# Substitutions in a minibinder against RspR

The binder covered a helical surface of RspR, an HTH-type transcriptional repressor from Pseudomonadota. Small alanines lay there beside a tyrosine and a leucine, forming a largely nonpolar patch bordered by charged side chains.

Target sequence: MDSTNSGTTNGTMASAGPINRPSLHEEIVERLRNMIFDGELIAGDRVPERELCHRFDISRTPLREALKVIASEGLITLLPNRGARVSQLTIQDIDEVFPVMGALDALSGELACARITDVQIAEIKALHYQMALHHTRGERSEYFRLNQEIHERILKAAGNRTLATVFRGLSGRIRRARYMANISQARWNQAMGEHEQILDSLIARDGPRLGMLLKDHLTNKRAAVKDAICSTSQSAFEHVV

Starting binder sequence: MDDLIEHFRYIFKRLTGVDADGIELDNIKDALDFAKRYFRDNGGNPLDVLILISVFKKFKKKDDLFDKLR

Here is the predicted structure of the unmutated complex.
Amino acid sequence: MDSTNSGTTNGTMASAGPINRPSLHEEIVERLRNMIFDGELIAGDRVPERELCHRFDISRTPLREALKVIASEGLITLLPNRGARVSQLTIQDIDEVFPVMGALDALSGELACARITDVQIAEIKALHYQMALHHTRGERSEYFRLNQEIHERILKAAGNRTLATVFRGLSGRIRRARYMANISQARWNQAMGEHEQILDSLIARDGPRLGMLLKDHLTNKRAAVKDAICSTSQSAFEHVV
Amino acid sequence: MDDLIEHFRYIFKRLTGVDADGIELDNIKDALDFAKRYFRDNGGNPLDVLILISVFKKFKKKDDLFDKLR
């Protein structure tokens, strides 16, 4: 059996170094994430592992390894009897997680202002202006990716590993809610304005103000996510009628 | 393209406090060249030029926009 089963260049590059392409594992993980985010794998339902094996043309072993990664991200729950269920984000989860994240985010903003360098601020400014362009263009996926990067940079600048570990765990649990909740255009416009104030406070190194703005931003997001969940349920009723 | 130029004008005003509305800018290359000249002639934070380049670097390669029209 040849030791190199994959290879875009396997027919022509016998002496070439390693091929820089995603592994099978990484590809399966990415596909699973997208199916969950797009709603093809329905929240609360069992993961249809046999169907996925057929669809991806893979055995159970690589699928199970990918599901472990997805479970570590909070997107599924592994079940005791060799199953998995797509995680369901409840109103109770939102009400429990957001206030804790708000307090942690406020602290991260205060600490970051004391420590962040001019170069780090410039990098965040560049990300912010890229995010603003995607907002203007209606490109939600790219907007939320850059938004997450900005918050991660502020969190890292706070220089507290314990804070970062706890915040990242909580943030992972609600990340799909921010992406999948179909936040209204009005709330999206408001959130962009909040990010402008957050940036201004970071530039001014006003720790107390940045902390308050980050906390208030999460409070507003909590309300909007809950409204989006309720609107989705109302739309389901209207569809039946 | 014109949303990119409008976005450049927005950022330029945020960085400098100066409106670029009266300057004719046909593409991102012209806009970045204008910004480089402005900061060279008027001073300011050298990181601001890097910010503009970073934001628009992706779109310099796509001035034709052929890939975006598919």
């Amino acid at each position: 059996m040849d030791s190199t089963n994959s290879g875009t260049t396997n027919g022509t590059m016998a002496s070439a170094g390693p091929i820089n392409r995603p592994s099978l594992h990484e590809e399966i993980v990415e596909r699973l994430r997208n199916m969950i985010f797009d709603g093809e794998l329905i929240a609360g339902d069992r993961v249809p592992e046999r169907e996925l094996c057929h669809r991806f043309d893979i055995s159970r072993t690589p699928l199970r390894e990918a599901l472990k990664v997805i479970a570590s991200e909070g997107l599924i729950t592994l079940l005791p009897n060799r199953g998995a269920r797509v995680s369901q984000l409840t109103i109770q989860d939102i009400d429990e997680v957001f206030p804790v994240m708000g307090a942690l985010d406020a602290l991260s903003g205060e600490l970051a202002c004391a420590r962040i360098t001019d170069v780090q601020i410039a990098e965040i400014k560049a990300l912010h202006y890229q995010m603003a362009l995607h907002h203007t263009r209606g490109e939600r996926s790219e907007y939320f990716r850059l938004n997450q990067e900005i918050h991660e940079r502020i969190l890292k600048a706070a220089g507290n590993r314990t804070l970062a570990t706890v915040f990242r765990g909580l943030s992972g649990r609600i990340r799909r809610a921010r992406y999948m909740a179909n936040i209204s255009q009005a709330r999206w416009n408001q959130a962009m304005g909040e990010h402008e104030q957050i940036l201004d406070s970071l530039i001014a190194r006003d720790g107390p103000r940045l902390g308050m703005l980050l906390k208030d931003h999460l409070t507003n997001k909590r309300a909007a996510v809950k409204d989006a969940i309720c609107s989705t349920s109302q739309s389901a009723f209207e569809h039946v009628v | 393209m014109d949303d990119l130029i409008e976005h450049f004008r927005y950022i330029f005003k945020r960085l400098t406090g100066v409106d670029a509305d009266g300057i004719e800018l046909d593409n991102i290359k012209d806009a970045l060249d204008f910004a480089k000249r402005y900061f060279r002639d008027n001073g300011g934070n050298p990181l601001d030029v890097l910010i503009l380049i970073s934001v628009f670097k992706k779109f310099k390669k796509k001035d034709d926009l052929f890939d975006k029209l598919r």

The binder's helix 1 ran along the target's Y129, A132 and L133, while helix 3 covered the stretch from D118 to Q130. The binder had 70 residues, so any higher number belongs to the target.

All structures and outcomes here came from computation, and none was measured in an experiment. Each step made one substitution in the incumbent, the best design up to that point, and was judged against it.

## Step 1: R14V

The binder's R14, in helix 1, lay against the target's Y129 and formed a salt bridge with D200. Replacing it with valine was predicted to diminish binding sharply, and the variant could not be placed reliably on the target. Valine is short, uncharged and branched near the backbone, so it probably could not stand in for a long, flexible cation beside an aromatic ring and acidic residues.

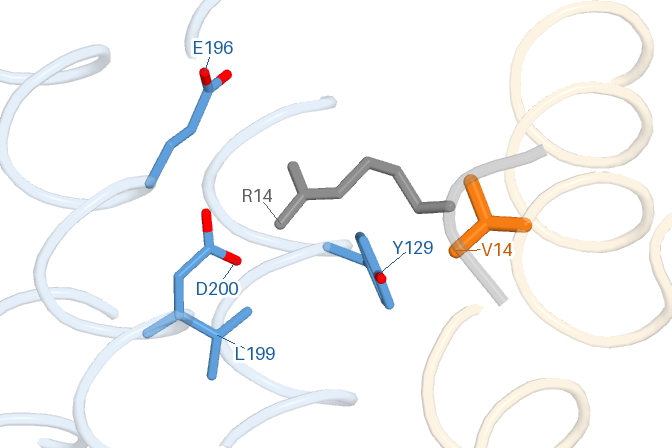
R14V near the target's Y129, E196, L199 and D200, with the old side chain in gray, the new one in orange and target residues in blue. Dashes in these pictures mark polar contacts in a single prediction; the text counts only contacts that most of the models share.

## Step 2: Y10I

One turn earlier, the binder's Y10 touched the target's Y129 and hydrogen-bonded to E196. With isoleucine there, predicted binding was essentially unchanged, and the incumbent stayed. I10 made no lasting contact with the target, which suggested that the tyrosine's interactions added little on balance.

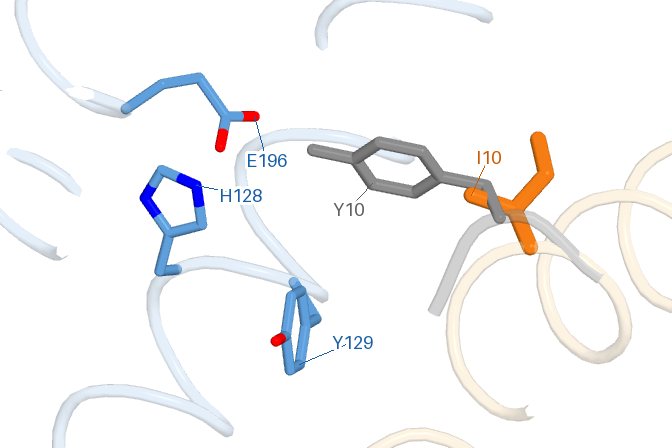
Y10I with the target's H128, Y129 and E196.

## Step 3: F59M

F59, in a binder loop, rested on the target's L133. Methionine left predicted binding about where it had been and was not adopted. M59 had no consistent target contact, and the binder's L4 also left L133, while Y10 gained contact with A132 and both Y10 and R14 settled against E196. The aromatic ring appeared dispensable.

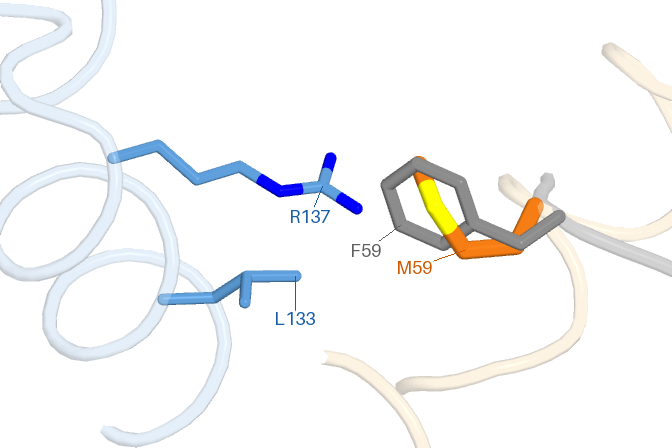
F59M beside the target's L133 and R137.

## Step 4: H7F

The binder's H7, in helix 1, hydrogen-bonded to the backbone of the target's Y129 and nestled against A132 and L133. A steep drop in binding was predicted for phenylalanine, and no trustworthy arrangement of the complex emerged. Phenylalanine is larger than histidine and lacks its polar ring atoms, so it may have both crowded the site and left the backbone without a partner.

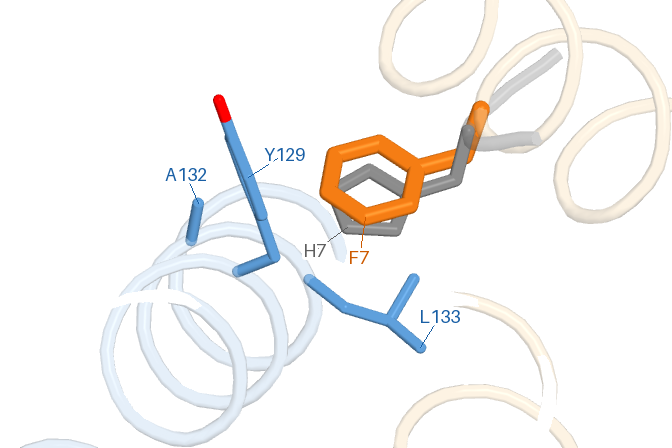
H7F with the target's Y129, A132 and L133.

## Step 5: L4E

L4, near the start of the binder's helix 1, leaned on the target's L133. Glutamate was predicted to make no real difference to binding, so leucine remained. E4 formed a salt bridge with R137 and the binder shifted, bringing its F66 onto A122, E123 and A126 and taking its F59 off L133. The gains and losses may have cancelled.

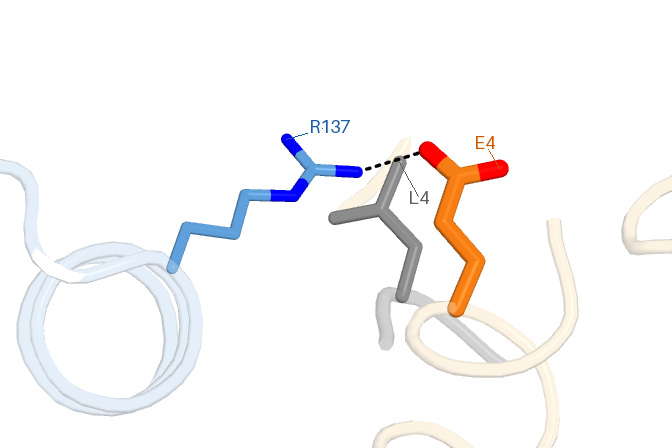
L4E near the target's R137, with the old binder laid onto the new pose.

## Step 6: D3S

The binder's D3, also in helix 1, formed a salt bridge with the target's R137. Serine was predicted to diminish binding and was discarded. S3 held no persistent contact with the target. A hydroxyl is a weak replacement for a carboxylate facing arginine, and the charge pair probably helped secure this end of the helix.

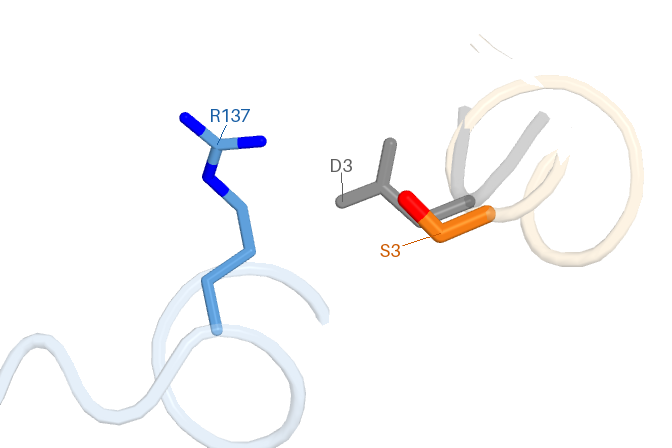
D3S opposite the target's R137.

## Step 7: S54G

S54, in the binder's helix 3, only grazed the target's A126 and Q130. Predicted binding fell when it became glycine. G54 kept just a faint contact with Q130. So small a change in contacts explained little, but glycine favors helices poorly and may have loosened this one.

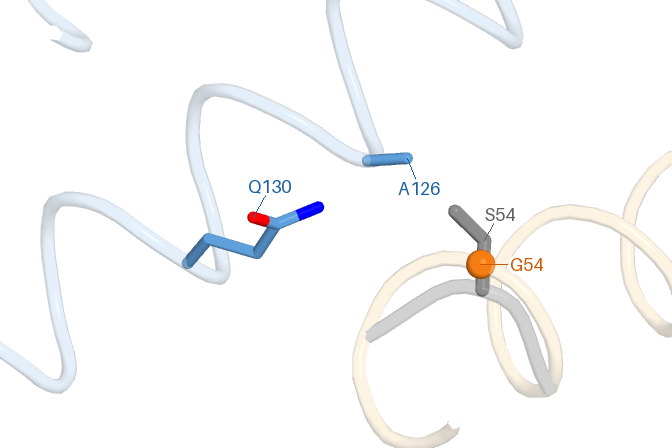
S54G with the target's A126 and Q130.

## Step 8: R14Y

This step put tyrosine in place of the binder's R14, the partner of the target's Y129 and D200. It was predicted to diminish binding severely, and the binder's placement became uncertain. Tyrosine is much longer than valine, so reach alone was apparently insufficient. Both lack arginine's positive charge and flexibility.

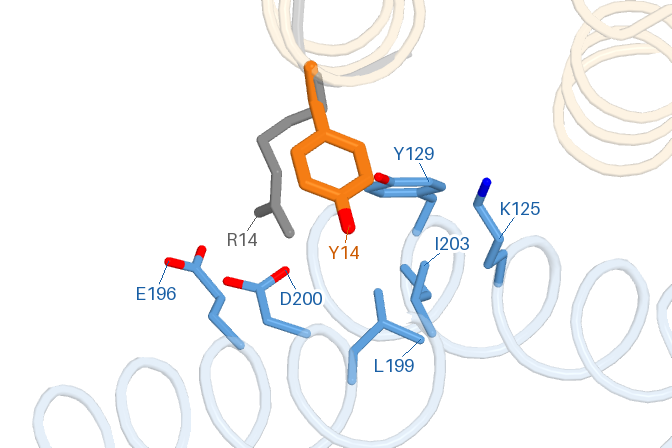
R14Y laid onto the earlier design's pose, among the target's K125, Y129, E196, L199, D200 and I203.

## Step 9: H7Y

Tyrosine next replaced the binder's H7, which bonded to the target's Y129 backbone and touched A132 and L133. The prediction was for diminished binding, though less drastically than with phenylalanine. Y7 kept the backbone bond and the L133 contact but lost A132. Elsewhere, the binder's Y10 lost Y129 and E196, and its D48 lost a salt bridge to K125. A polar group seemed to help, but the larger ring probably disturbed the surrounding fit.

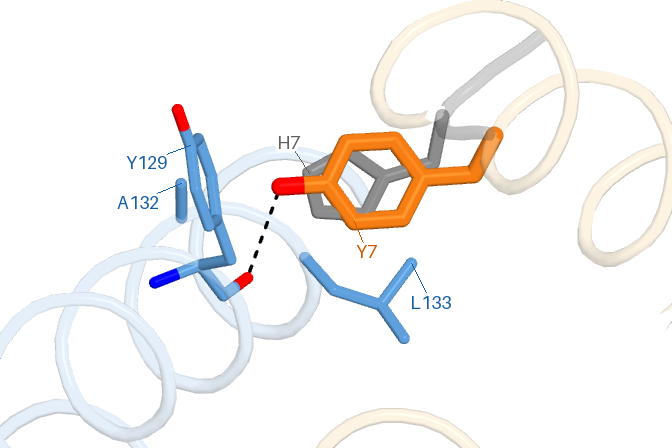
H7Y with the target's Y129, A132 and L133.

## Step 10: R14K

The binder's R14, lying on the target's Y129 and paired with D200, became lysine. This was predicted to boost binding, and the variant became the incumbent. K14 stayed against Y129 without the salt bridge, so that pair was not essential. Taken with valine and tyrosine, the result pointed to a need for a flexible, positively charged side chain. The contacts did not explain lysine's edge over arginine.

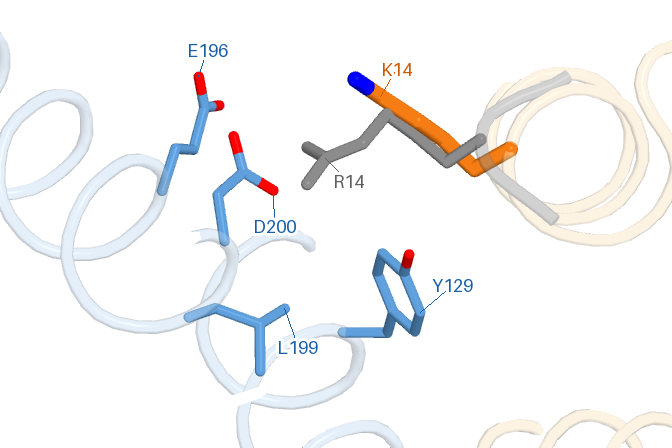
R14K near the target's Y129, E196, L199 and D200.

## Step 11: D3M

In the new incumbent, methionine replaced the binder's D3, the salt-bridge partner of the target's R137. Binding was predicted to diminish, and aspartate stayed. M3 lay against T136 and R137, but this contact apparently could not repay the loss of charge. As with serine, the likely lesson was that R137 preferred an acidic neighbor.

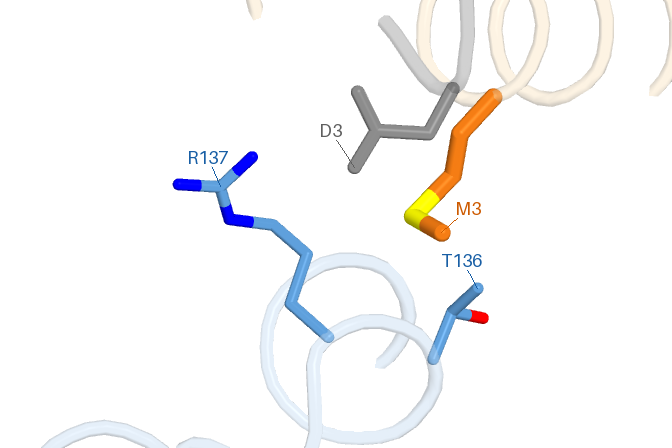
D3M with the target's T136 and R137.

## Step 12: F59N

The binder's loop residue F59, which touched the target's L133, was changed to asparagine. The substitution was predicted to boost binding and was carried forward alongside R14K. N59 made no regular target contact, but the binder shifted and its F66, in helix 4, met A122 and E123. A small polar residue may have suited the loop and allowed a better seating. Similar F66 contacts had brought no net gain with L4E, however, so they were an incomplete explanation.

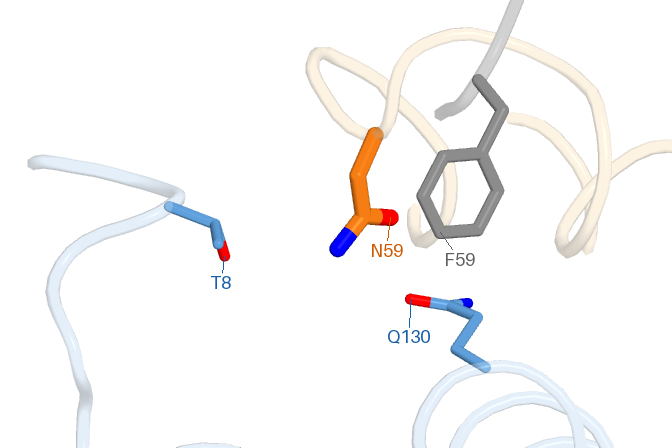
F59N with the target's T8 and Q130, the old binder laid onto the new pose.

## Step 13: S54Y

The binder's S54, in light contact with the target's A126 and Q130, was enlarged to tyrosine. Diminished binding was predicted, and serine was retained. Y54 pressed against A126 and L127, and the binder's D48 regained its salt bridge with K125, which had lapsed in the incumbent. These added contacts did not account for the decline. Perhaps the bulky ring hindered the close approach of helix 3.

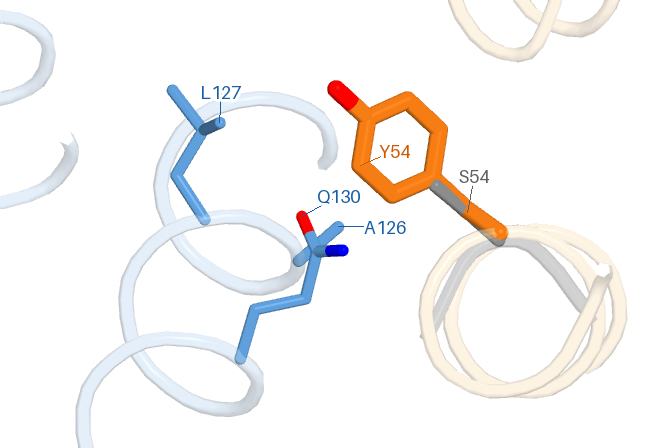
S54Y with the target's A126, L127 and Q130.

## Step 14: I51V

I51, in the binder's helix 3, sat against the target's A122, K125, A126 and Y129. Trimming it to valine was predicted to boost binding, making this variant the incumbent. V51 gave up Y129 but kept the others, and the binder's D48 paired with K125. Alanines leave the target's backbone only shallowly covered, and the shorter side chain may have fitted this flat surface better. The salt bridge was no guarantee, since it had also appeared with S54Y.

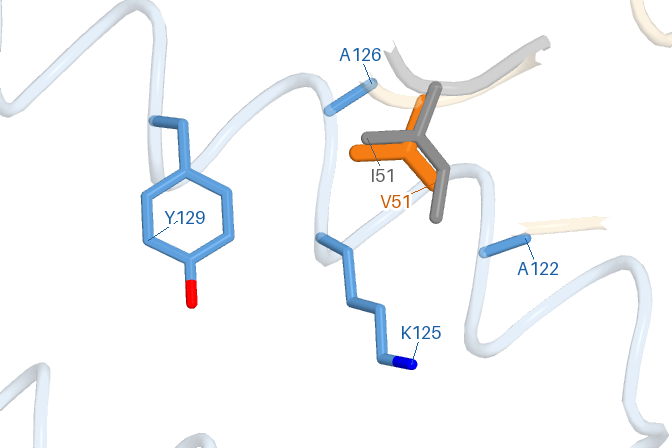
I51V with the target's A122, K125, A126 and Y129.

## Step 15: R70Q

The binder's last residue, R70, formed a salt bridge with the target's E123 but also sat near the positively charged R153. Glutamine had no appreciable effect on predicted binding and was not kept. Q70 found no stable partner on the target. Removing an attraction and a repulsion together may have left the balance even.

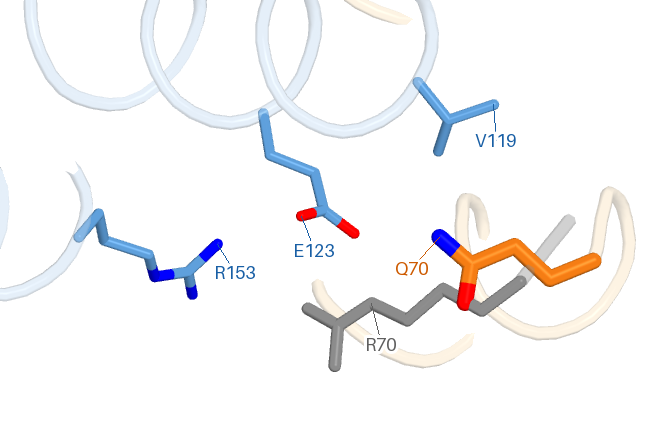
R70Q near the target's V119, E123 and R153.

## Step 16: L47I

The binder's L47, in helix 3, spanned the target's D118, V119 and A122. Its isomer isoleucine was predicted to diminish binding, so leucine stayed. I47 reached only A122. Leucine branches farther from the backbone, and that shape was probably what let it cover D118 and V119.

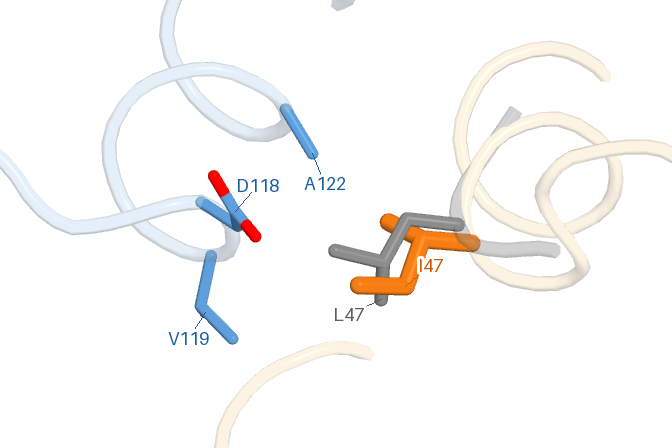
L47I with the target's D118, V119 and A122.

## Step 17: L69I

The same exchange was made in helix 4, where the binder's L69 touched the target's V119. Here predicted binding held steady, and the incumbent stood. I69 kept the V119 contact, and the binder's K62 came to rest against Q130. This peripheral position seemed to accept either shape.

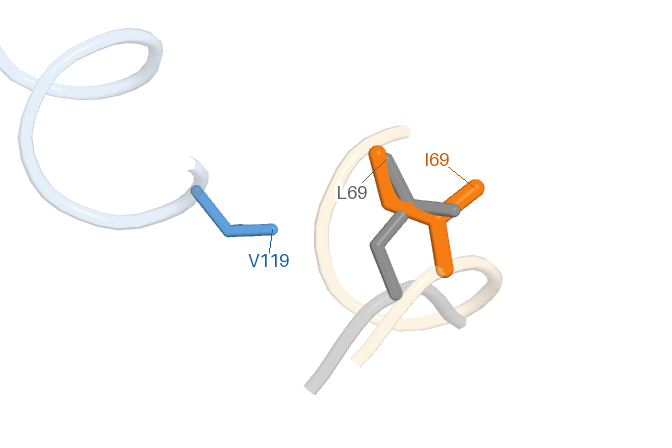
L69I beside the target's V119.

## Step 18: V55I

The binder's V55, in helix 3, fitted against the target's A126, Y129 and Q130. Lengthening it to isoleucine was predicted to diminish binding greatly, and valine was retained. I55 touched the same residues, so the contacts alone did not explain the loss. The extra carbon may have overfilled a tight site, in keeping with the preference for valine at position 51.

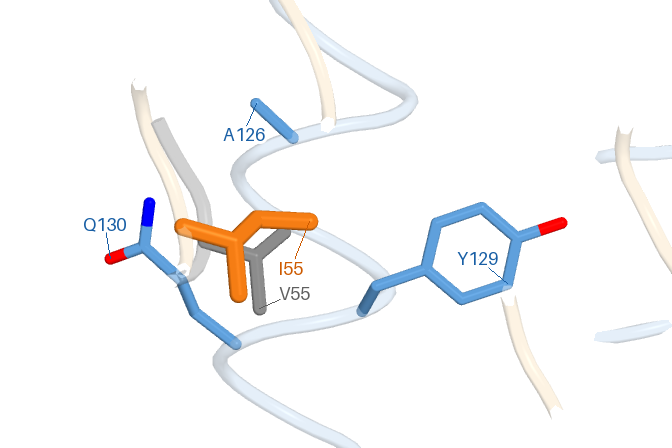
V55I with the target's A126, Y129 and Q130.

## The final design

The best design overall carried R14K, F59N and I51V. It was predicted to bind far better than the starting design, and its interface was modelled with confidence.

Final binder sequence: MDDLIEHFRYIFKKLTGVDADGIELDNIKDALDFAKRYFRDNGGNPLDVLVLISVFKKNKKKDDLFDKLR

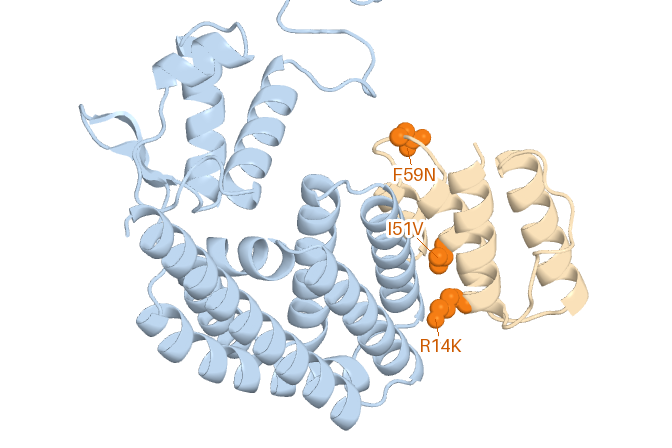
The final complex, with the target in pale blue, the binder in pale orange and the side chains that differ from the start as orange spheres.

## What this target wanted from a binder

Along helix 1, the predictions favored an acidic residue at binder position 3 facing the target's R137, and a compact, hydrogen-bonding histidine at 7 against the Y129 backbone. Position 14, beside Y129, did best with a flexible cation, lysine ahead of arginine.

Along helix 3, they favored nonpolar side chains of exact size and shape: leucine at 47 over the target's D118, V119 and A122, and valine at 51 and 55 around A126. Serine suited position 54, and asparagine suited the loop at 59. The binder's I11, D48 and F66 also contacted the target but were never varied, while positions 4, 10, 69 and 70 tolerated the substitutions tried.

The predictions argued against neutral residues at binder positions 3 and 14, larger rings at 7, glycine or tyrosine at 54, and isoleucine at 47, 51 or 55. On this surface they favored a close fit of modest side chains over added bulk.